Q: Two neighbouring tyrosines on a target helix mark this site, with greasy residues and a charged loop around them. What is the target, and what is being redesigned?

A: The target is the Retrovirus-related Pol polyprotein from transposon 17.6 of Elysia marginata, possibly one domain of it. The binder is a 75-residue minibinder. Both the structures and the outcomes discussed here are computed, not measured, so every statement about binding is a prediction.

Target sequence: MEKIVELTRPTTKKQVRSLMGLFSYYRSFVPDFAALSCPLTDLLRKGSPDRIVWSDECERSFSRIKTLLASDPILIIPDLHAEFILRTDASDYGLGAVLLQERHGFLMPCRYASRKLSPREVRYSAIERECLATVFAVTHFYRFLAFKPFHLETDHKPLLFLKSGKAKNSRLMRWALALQEFAFSISALPGEQNVHADALSRLC

Starting binder: MKEVQYLIFEFPHALFRFKRKPSKSIKEMKKIIKKLRELAKKTSDKEERENLEFLAPLFSFILKNLEKRRKKRRR

The predicted pose of the binder on its target:
């Protein structure tokens, strides 16, 4: 009990970014994630000081985050006969994906995946990195996603870009072909619900 | 800096593996925490060191609470 409250608060923008980068993986367990996170993500706005100004709202948000981080992070066992939902995100530094299924009216995570961007990939545009995140995710979760339709939740703009046929380099063409192997429906996540990508875009 | 971002991504994946492979999950999380502490000792950049010194206790906090809750459930 006392150990939970002893965790030191962040004092710099970099520390806040690290905390929120980690906490974004708990999004599926937090009904009001954006509202809870807002006092801390606001500290990351361009032009804000590197040594953060810690308000009462920040303290309340951090206290709730500490409690949630101390909770049991339960991943459900995948049901191979039920629909999978795939969420993807990309940052300036890495790719992330979470495989989800509905249980008892709530989306619950089955698996997470991530990897660092290569030096070449760091130079890709934001749209290209989002496309790459989807390709990474379907490749990584191939055994779950290759044989049945699934639902993809992501920013539609990167995938519309690939589908438009305006991919003019071999890299984008290969990605489009790789995705054609899979059957999926798409819905957009509002930027606020895709907190990882939204928070990282604000940090740039 | 990029190695730190990778560890931030890697840690939750190790953690969320816990239900299927608890011993492997704990071992991997401990390795990540050790890497953070080693990087903190090696880095000369003050800002990066402060971030690593923030992250290592944060990851340790999560692991200790997981282990504590595991013991409670086994009773």
């Amino acid at each position: 009990m006392e150990k939970i409250v002893e965790l030191t608060r962040p004092t710099t923008k970099k520390q806040v970014r690290s905390l929120m980068g980690l906490f974004s993986y708990y999004r599926s367990f937090v009904p009001d994630f954006a509202a809870l996170s807002c006092p801390l993500t606001d500290l990351l706005r361009k032009g804000s000081p590197d040594r953060i100004v810690w308000s009462d709202e920040c303290e309340r948000s951090f206290s709730r985050i500490k409690t949630l981080l101390a909770s049991d992070p339960i991943l459900i066992i995948p049901d191979l006969h039920a629909e999978f939902i795939l969420r993807t995100d990309a940052s300036d530094y890495g790719l992330g994906a979470v495989l989800l299924q509905e249980r008892h009216g709530f989306l619950m995570p089955c698996r997470y995946a991530s990897r660092k961007l290569s030096p070449r990939e760091v130079r890709y545009s934001a749209i290209e990195r989002e496309c790459l995140a989807t390709v990474f995710a379907v490749t990584h979760f191939y055994r779950f996603l290759a044989f049945k339709p699934f639902h993809l939740e992501t920013d539609h703009k990167p995938l519309l870009f690939l589908k438009s046929g305006k991919a003019k380099n071999s890299r984008l063409m290969r990605w489009a072909l790789a995705l054609q192997e899979f059957a999926f429906s798409i819905s957009a996540l509002p930027g606020e619900q895709n907190v990882h990508a939204d928070a990282l875009s604000r940090l740039c | 800096m990029k190695e730190v971002q990778y560890l931030i991504f890697e840690f939750p994946h190790a953690l969320f593996r816990f239900k299927r492979k608890p011993s492997k999950s704990i071992k991997e999380m401990k390795k990540i925490i050790k890497k953070l502490r080693e990087l903190a000792k090696k880095t000369s950049d003050k800002e990066e060191r402060e971030n690593l010194e923030f992250l290592a206790p944060l990851f340790s906090f999560i692991l200790k609470n997981l282990e504590k809750r595991r013991k409670k459930r086994r009773r």

Those tyrosines are the target's Tyr25 and Tyr26. In the starting model, helix 1 of the binder sets Phe16 against Tyr25, Phe29, Pro73 and Tyr112. Helix 3 places Phe54 on the target's Pro10, Gln15 and Leu19, and Arg73 forms a salt bridge with Asp72. This design is the first reference.

Q: The first candidate carries K19Q/P57Q, one edit on helix 1 and one on helix 3. How does it fare?

A: It is superior by the score and becomes the reference. The binder's Lys19 only grazes the target's Leu75 and Ile77, while Gln19 rests on Leu75 and hydrogen-bonds to its backbone. Pro57 has little contact with Leu7; Gln57 lies against it and hydrogen-bonds to Thr8 and the backbone of Glu6. A likely reason is that glutamine's polar side chain can hydrogen-bond where proline's cannot. The two edits are not separated.

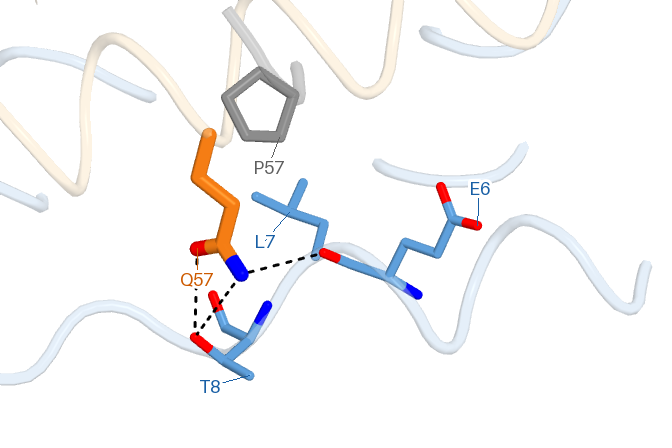
P57Q in close-up, with the old side chain in gray, the new one in orange and the target's Glu6, Leu7 and Thr8 in blue. Dashes in these pictures mark polar contacts in a single prediction; the description keeps to bonds found in a majority of the models.

Q: Next comes H13R/F16M, both on helix 1. What happens?

A: This candidate is inferior by the score, so the reference stays. In the reference, the binder's His13 hydrogen-bonds to the target's Ser114, and Phe16 touches Tyr25, Tyr26, Phe29, Pro73 and Tyr112. Arg13 keeps only a faint contact with Ser114, and Met16 loses Tyr26 and Phe29. Losing an aromatic ring among aromatic neighbours may contribute, though either edit could be responsible.

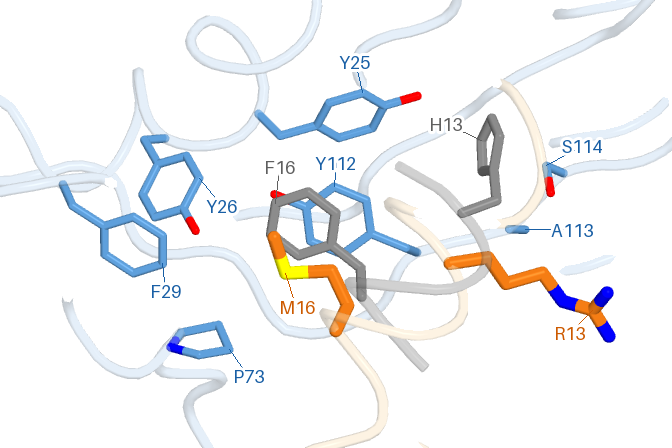
H13R and F16M beside the target's Tyr25, Tyr26, Phe29, Pro73, Tyr112, Ala113 and Ser114.

Q: Suppose position 16 receives a larger ring instead, in K2Y/F16W/R20Q?

A: By the score, that is inferior too, and none of the three edits is kept. Trp16 contacts only Tyr25 of the five target residues that Phe16 reaches. Its extra bulk may fit poorly there. Residue 2 has no lasting target contact before or after, and Gln20 removes a positive charge that sat near the target's Arg111, which is evidently not enough to rescue the candidate.

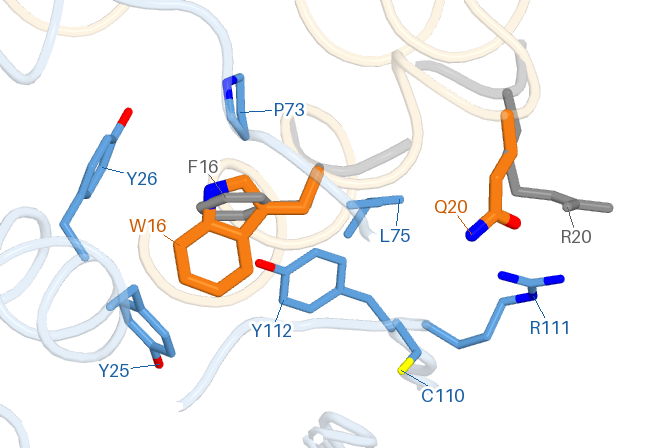
F16W and R20Q near the target's Tyr25, Tyr26, Pro73, Leu75, Cys110, Arg111 and Tyr112.

Q: Toward the end of helix 3, what does N65Y/R69H do?

A: The candidate is far inferior by the score, and the reference is unchanged. Tyr65 still rests on the target's Ala70, as Asn65 does. Arg69, however, has a salt bridge with Asp72 and hydrogen bonds to the backbone of Ala70 and Ser71, whereas His69 makes only slight contact with Asp72. Weaker positive charge beside an aspartate is a plausible reason, but the binder also shifts on the target, so the cause is not isolated.

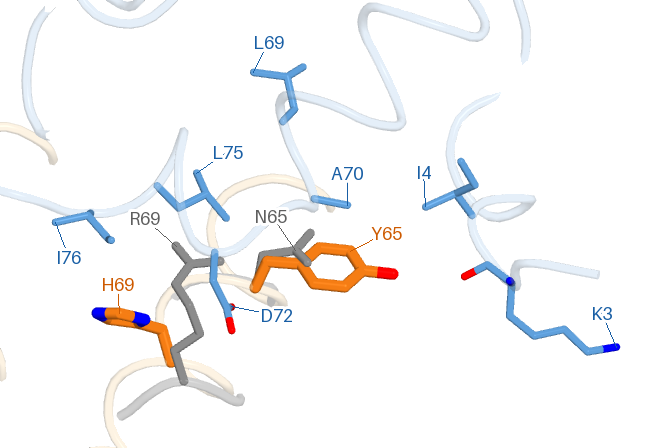
N65Y and R69H with the target's Lys3, Ile4, Leu69, Ala70, Asp72, Leu75 and Ile76, the old binder laid onto the new pose.

Q: And L55F/K68I, also on helix 3?

A: Far inferior by the score; the reference holds. Leu55 normally sits on the target's Ser18, and Lys68 has no steady partner. With both edits, the model no longer settles on a reliable placement, so there are no new contacts to interpret. Phenylalanine's larger size at 55 may be a problem, but the contacts cannot show it.

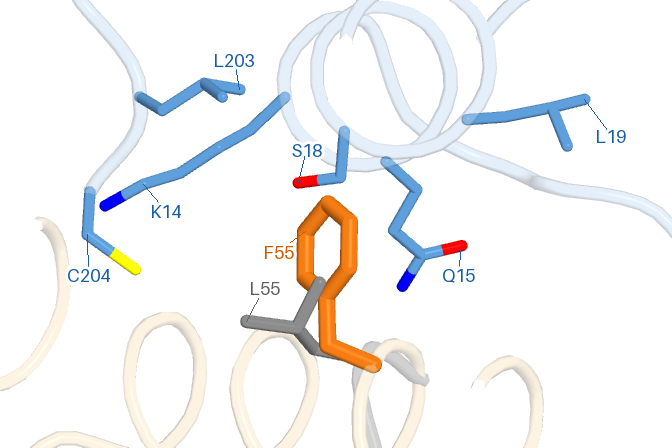
L55F laid onto the earlier design's pose, near the target's Lys14, Gln15, Ser18, Leu19, Leu203 and Cys204.

Q: Q5E/I8F/F9Q rearranges the start of helix 1. What is the result?

A: It is superior by the score, and all three edits are carried into the new reference. Ile8 touches the target's Leu203, while Phe8 reaches Ser18, Gly21 and Leu22 on a helix. Gln9 gives up most of Phe9's contact with Ser91, Gly94 and Leu95, and Glu5 keeps Tyr93 but loses a hydrogen bond to it. The larger hydrophobic surface of Phe8 against Leu22 may outweigh those losses, although the edits are only seen together.

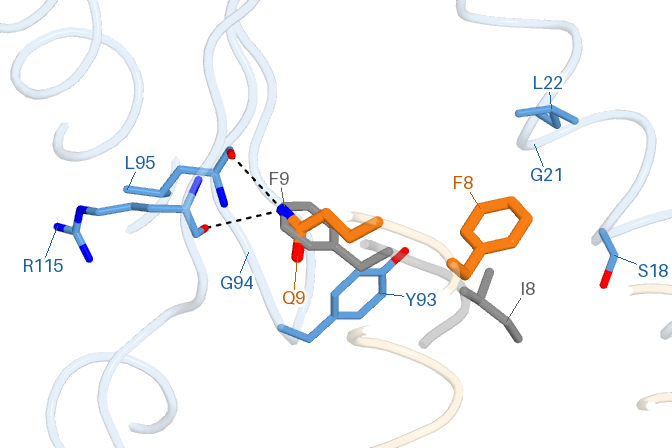
I8F and F9Q beside the target's Ser18, Gly21, Leu22, Tyr93, Gly94, Leu95 and Arg115.

Q: What follows from E5L/F16Y/F61M?

A: A far inferior candidate by the score, which leaves the reference in place. Leu5 loses Tyr93. Tyr16 keeps the ring but touches only Phe29, while Phe16 contacts Tyr25, Tyr26, Pro73, Leu75 and Tyr112. On helix 3, Met61 retains the target's Leu7 and Lys66 but trades Ala70 for Val5 and Leu69. The added polar hydroxyl at 16 may be unwelcome, but the whole binder moves and the blame cannot be divided.

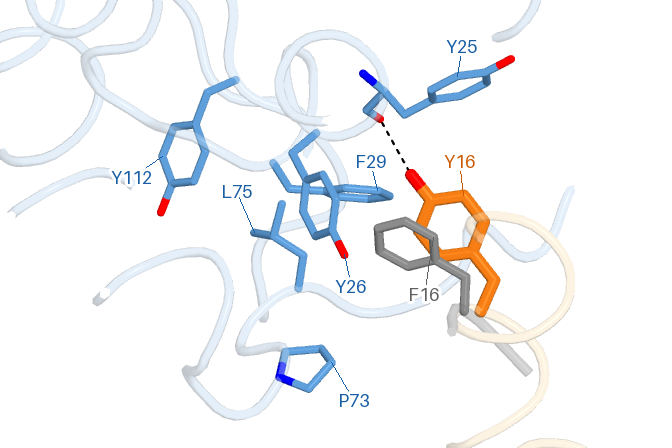
F16Y among the target's Tyr25, Tyr26, Phe29, Pro73, Leu75 and Tyr112.

Q: Now F54R/L58V/R69Y, three edits along helix 3?

A: By the score this is far inferior, and nothing is kept. In the reference, Phe54 covers the target's Leu7, Pro10, Gln15 and Leu19, Leu58 meets Leu7, Leu19 and Leu22, and Arg69 pairs with Asp72. The candidate has no trustworthy placement. Putting a charged arginine at a largely greasy spot is a reasonable suspect, but all three edits touch working contacts.

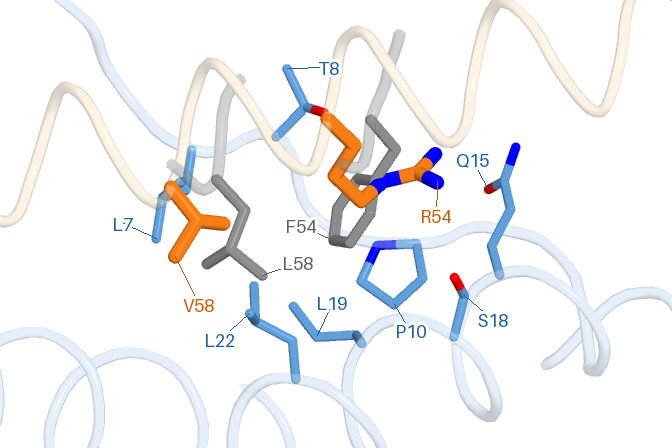
F54R and L58V near the target's Leu7, Thr8, Pro10, Gln15, Ser18, Leu19 and Leu22.

Q: How does Q57M/F61V compare with the reference?

A: It is far inferior by the score, so Gln57 and Phe61 remain. Gln57 hydrogen-bonds to the target's Thr8 and the backbone of Glu6; Phe61 rests on Leu7, Lys66 and Ala70. No dependable pose emerges for the candidate. Valine is much smaller than phenylalanine and probably covers less of that surface, but the contribution of Met57 is unknown.

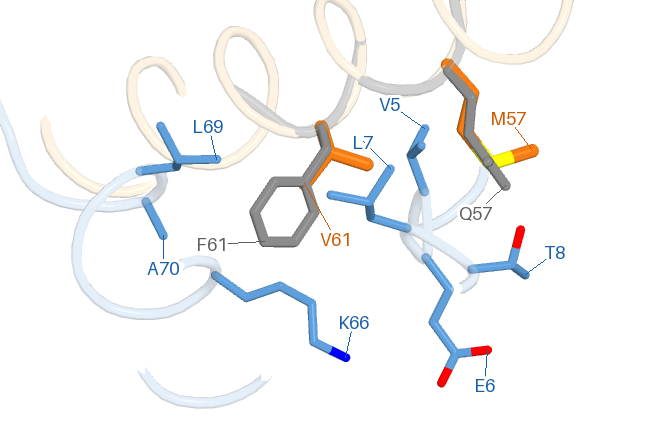
Q57M and F61V laid onto the earlier design's pose, with the target's Val5, Glu6, Leu7, Thr8, Lys66, Leu69 and Ala70.

Q: E10D/F54G pairs a small change with a drastic one. What is predicted?

A: Again the candidate is far inferior by the score, and the reference stands. Glu10 on helix 1 has only marginal contact with the target's Ser114. Phe54 covers Leu7, Pro10, Gln15 and Leu19, and glycine has no side chain to replace it. That loss is the likelier cause, though the model gives no confident new interface to confirm it.

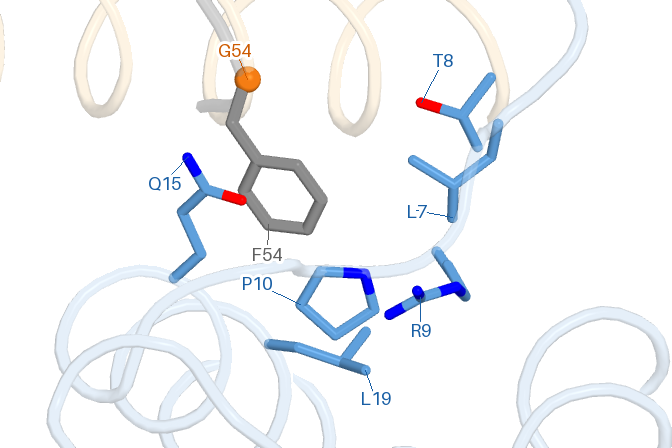
F54G laid onto the earlier design's pose, near the target's Leu7, Thr8, Arg9, Pro10, Gln15 and Leu19.

Q: What about Q9L/L15I/Q57L, which is greasier overall?

A: It is neither superior nor inferior by the score, so the reference is retained. Leu57 still rests on the target's Leu7 but loses the hydrogen bonds to Thr8 and Glu6. Ile15 keeps Pro73 and loses Tyr26, Leu9 makes only light contacts, and Phe8 gains Leu203. Gains and losses may cancel; the contacts do not settle it.

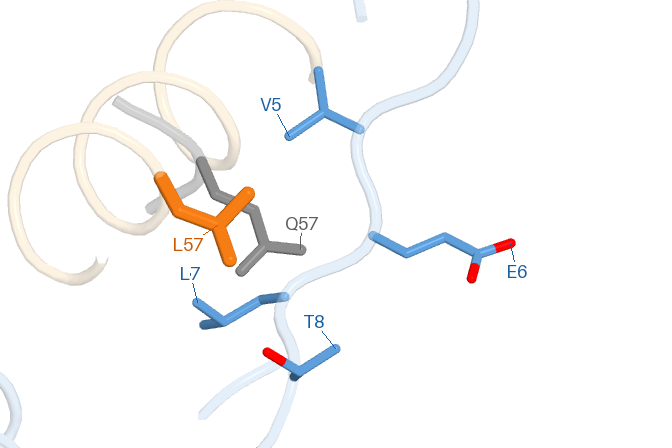
Q57L beside the target's Val5, Glu6, Leu7 and Thr8.

Q: H13W/I62R changes one residue on each of the two contacting helices. The outcome?

A: Far inferior by the score, with the reference unchanged. His13 now has only light contact with the target's Tyr112 and Ser114, whereas Ile62 rests on Leu22 and Leu69. The candidate yields no reliable pose. A charged arginine facing two leucines is a probable handicap, but Trp13 cannot be cleared.

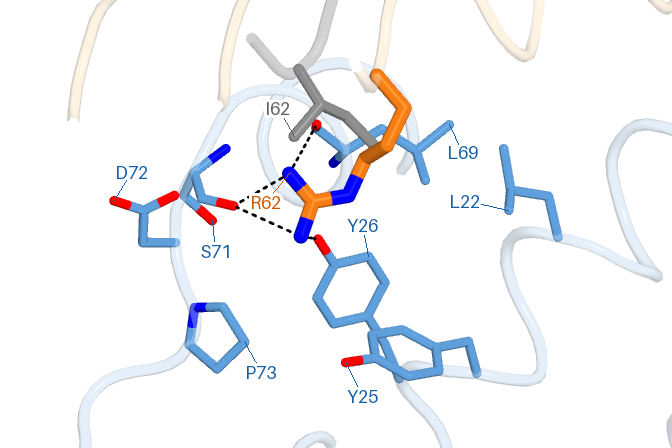
I62R near the target's Leu22, Tyr25, Tyr26, Leu69, Ser71, Asp72 and Pro73.

Q: And F54T/K64F?

A: This one is far inferior by the score, and both edits are dropped. Threonine is smaller and more polar than the Phe54 that covers the target's Leu7, Pro10, Gln15 and Leu19, which may explain part of the result. Lys64 lies along Val5 in the reference, and its replacement is untested alone. The predicted placement is too uncertain to say more.

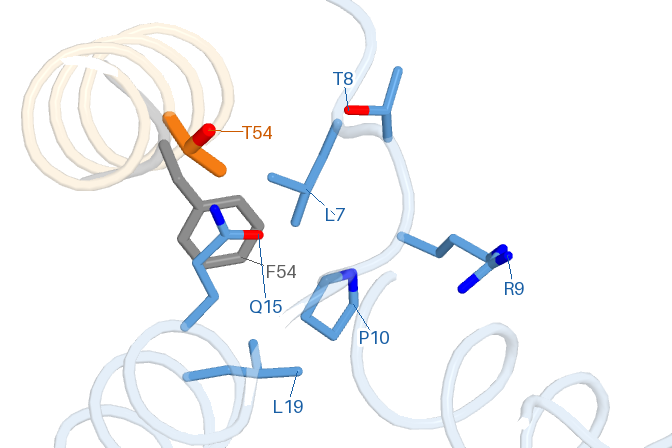
F54T laid onto the earlier design's pose, with the target's Leu7, Thr8, Arg9, Pro10, Gln15 and Leu19.

Q: Does Q57H/L58F change the picture on helix 3?

A: The reference does not move: the candidate is far inferior by the score. Leu58 fits against the target's Leu7, Leu19 and Leu22, and Gln57 holds its hydrogen bonds to Thr8 and Glu6. Phenylalanine may be too large at 58, but the interface is not confidently modelled and His57 changes at the same time.

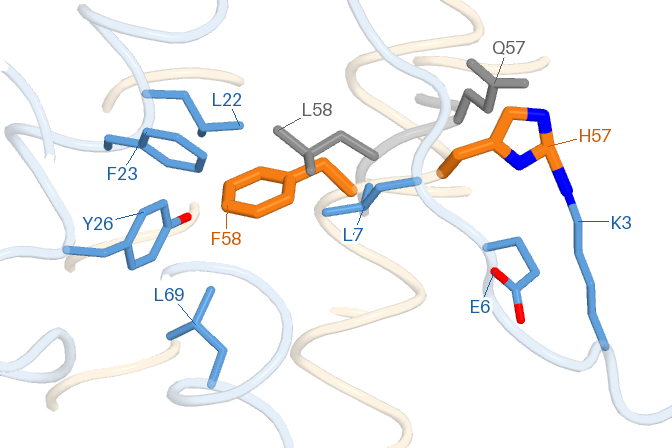
Q57H and L58F near the target's Lys3, Glu6, Leu7, Leu22, Phe23, Tyr26 and Leu69.

Q: What does N51Y/F54W do?

A: It is superior by the score, and both edits enter the new reference. Asn51 hydrogen-bonds to the target's Thr12 and Gln15; Tyr51 instead hydrogen-bonds to Ser18 and rests on Lys14, Gln15 and Ser18. Trp54 keeps all of Phe54's neighbours and adds a hydrogen bond to the backbone of Thr8. Larger aromatic side chains that can also hydrogen-bond plausibly help, but the pair is not split.

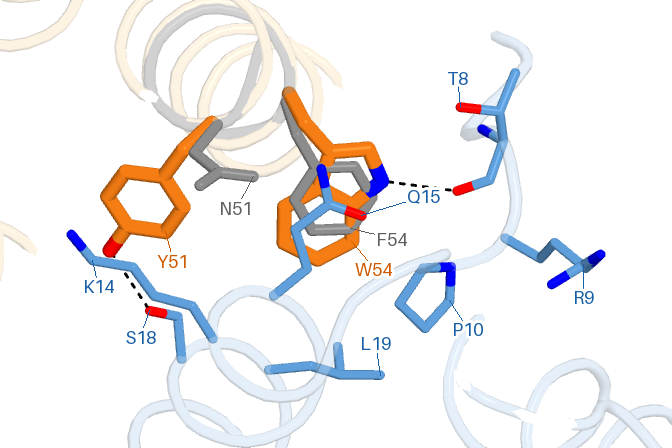
N51Y and F54W beside the target's Thr8, Arg9, Pro10, Lys14, Gln15, Ser18 and Leu19, the old binder laid onto the new pose.

Q: Then E50D/Y51S, on that same stretch?

A: It is inferior by the score, so Glu50 and Tyr51 stay. Glu50 has a salt bridge with the target's Arg51 and a hydrogen bond to Thr11; the shorter Asp50 loses both and just brushes Gln15. Ser51 keeps Lys14 but loses Gln15 and Ser18. Both replacements are smaller, which probably costs contact, in proportions unknown.

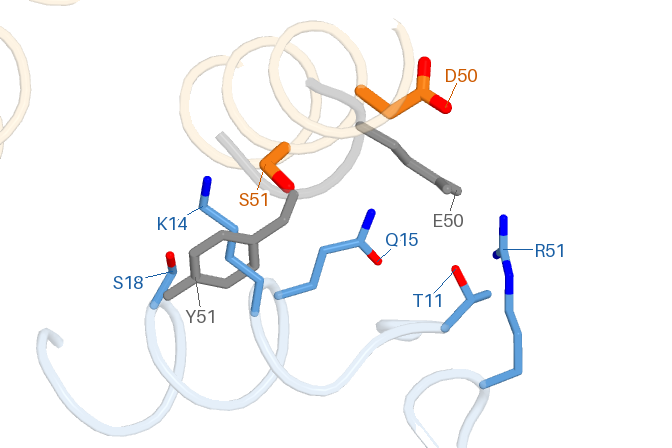
E50D and Y51S with the target's Thr11, Lys14, Gln15, Ser18 and Arg51.

Q: Which design is the overall best, and how does it differ from the start?

A: The reference from N51Y/F54W is the best, and it is far superior to the starting design by the score. It carries K19Q, P57Q, Q5E, I8F, F9Q, N51Y and F54W.

Final binder: MKEVEYLFQEFPHALFRFQRKPSKSIKEMKKIIKKLRELAKKTSDKEEREYLEWLAQLFSFILKNLEKRRKKRRR

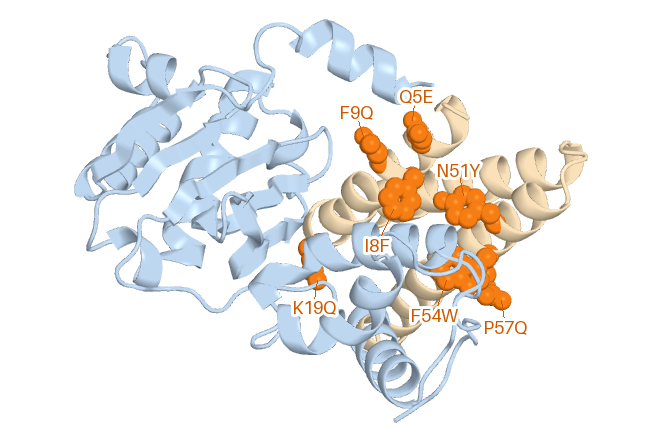
The whole final complex, target pale blue and binder pale orange, with the side chains that differ from the start as orange spheres.

Q: What, then, does this target want from a binder?

A: The predictions favor a helix 3 that carries most of the interface. Position 54 wants a large aromatic: tryptophan sits in the best design and phenylalanine serves before it, while arginine, glycine and threonine all appear in far inferior candidates. Leucine suits 58, where valine and phenylalanine both appear in failures, and phenylalanine suits 61 better than methionine or valine seem to. Position 62 should stay greasy. Arg69 suits the target's Asp72, and Glu50 suits its Arg51. Tyr51 looks useful, and Gln57 is a sound choice, though leucine there cost nothing overall in mixed company.

On helix 1, Phe16 belongs by the tyrosines; methionine, tryptophan and tyrosine all accompany losses. Phe8 appears to help against Leu22. The things to avoid are charge or lost bulk at the greasy positions and loss of the charge pairs. Since every candidate combines edits, these remain tendencies, not isolated effects.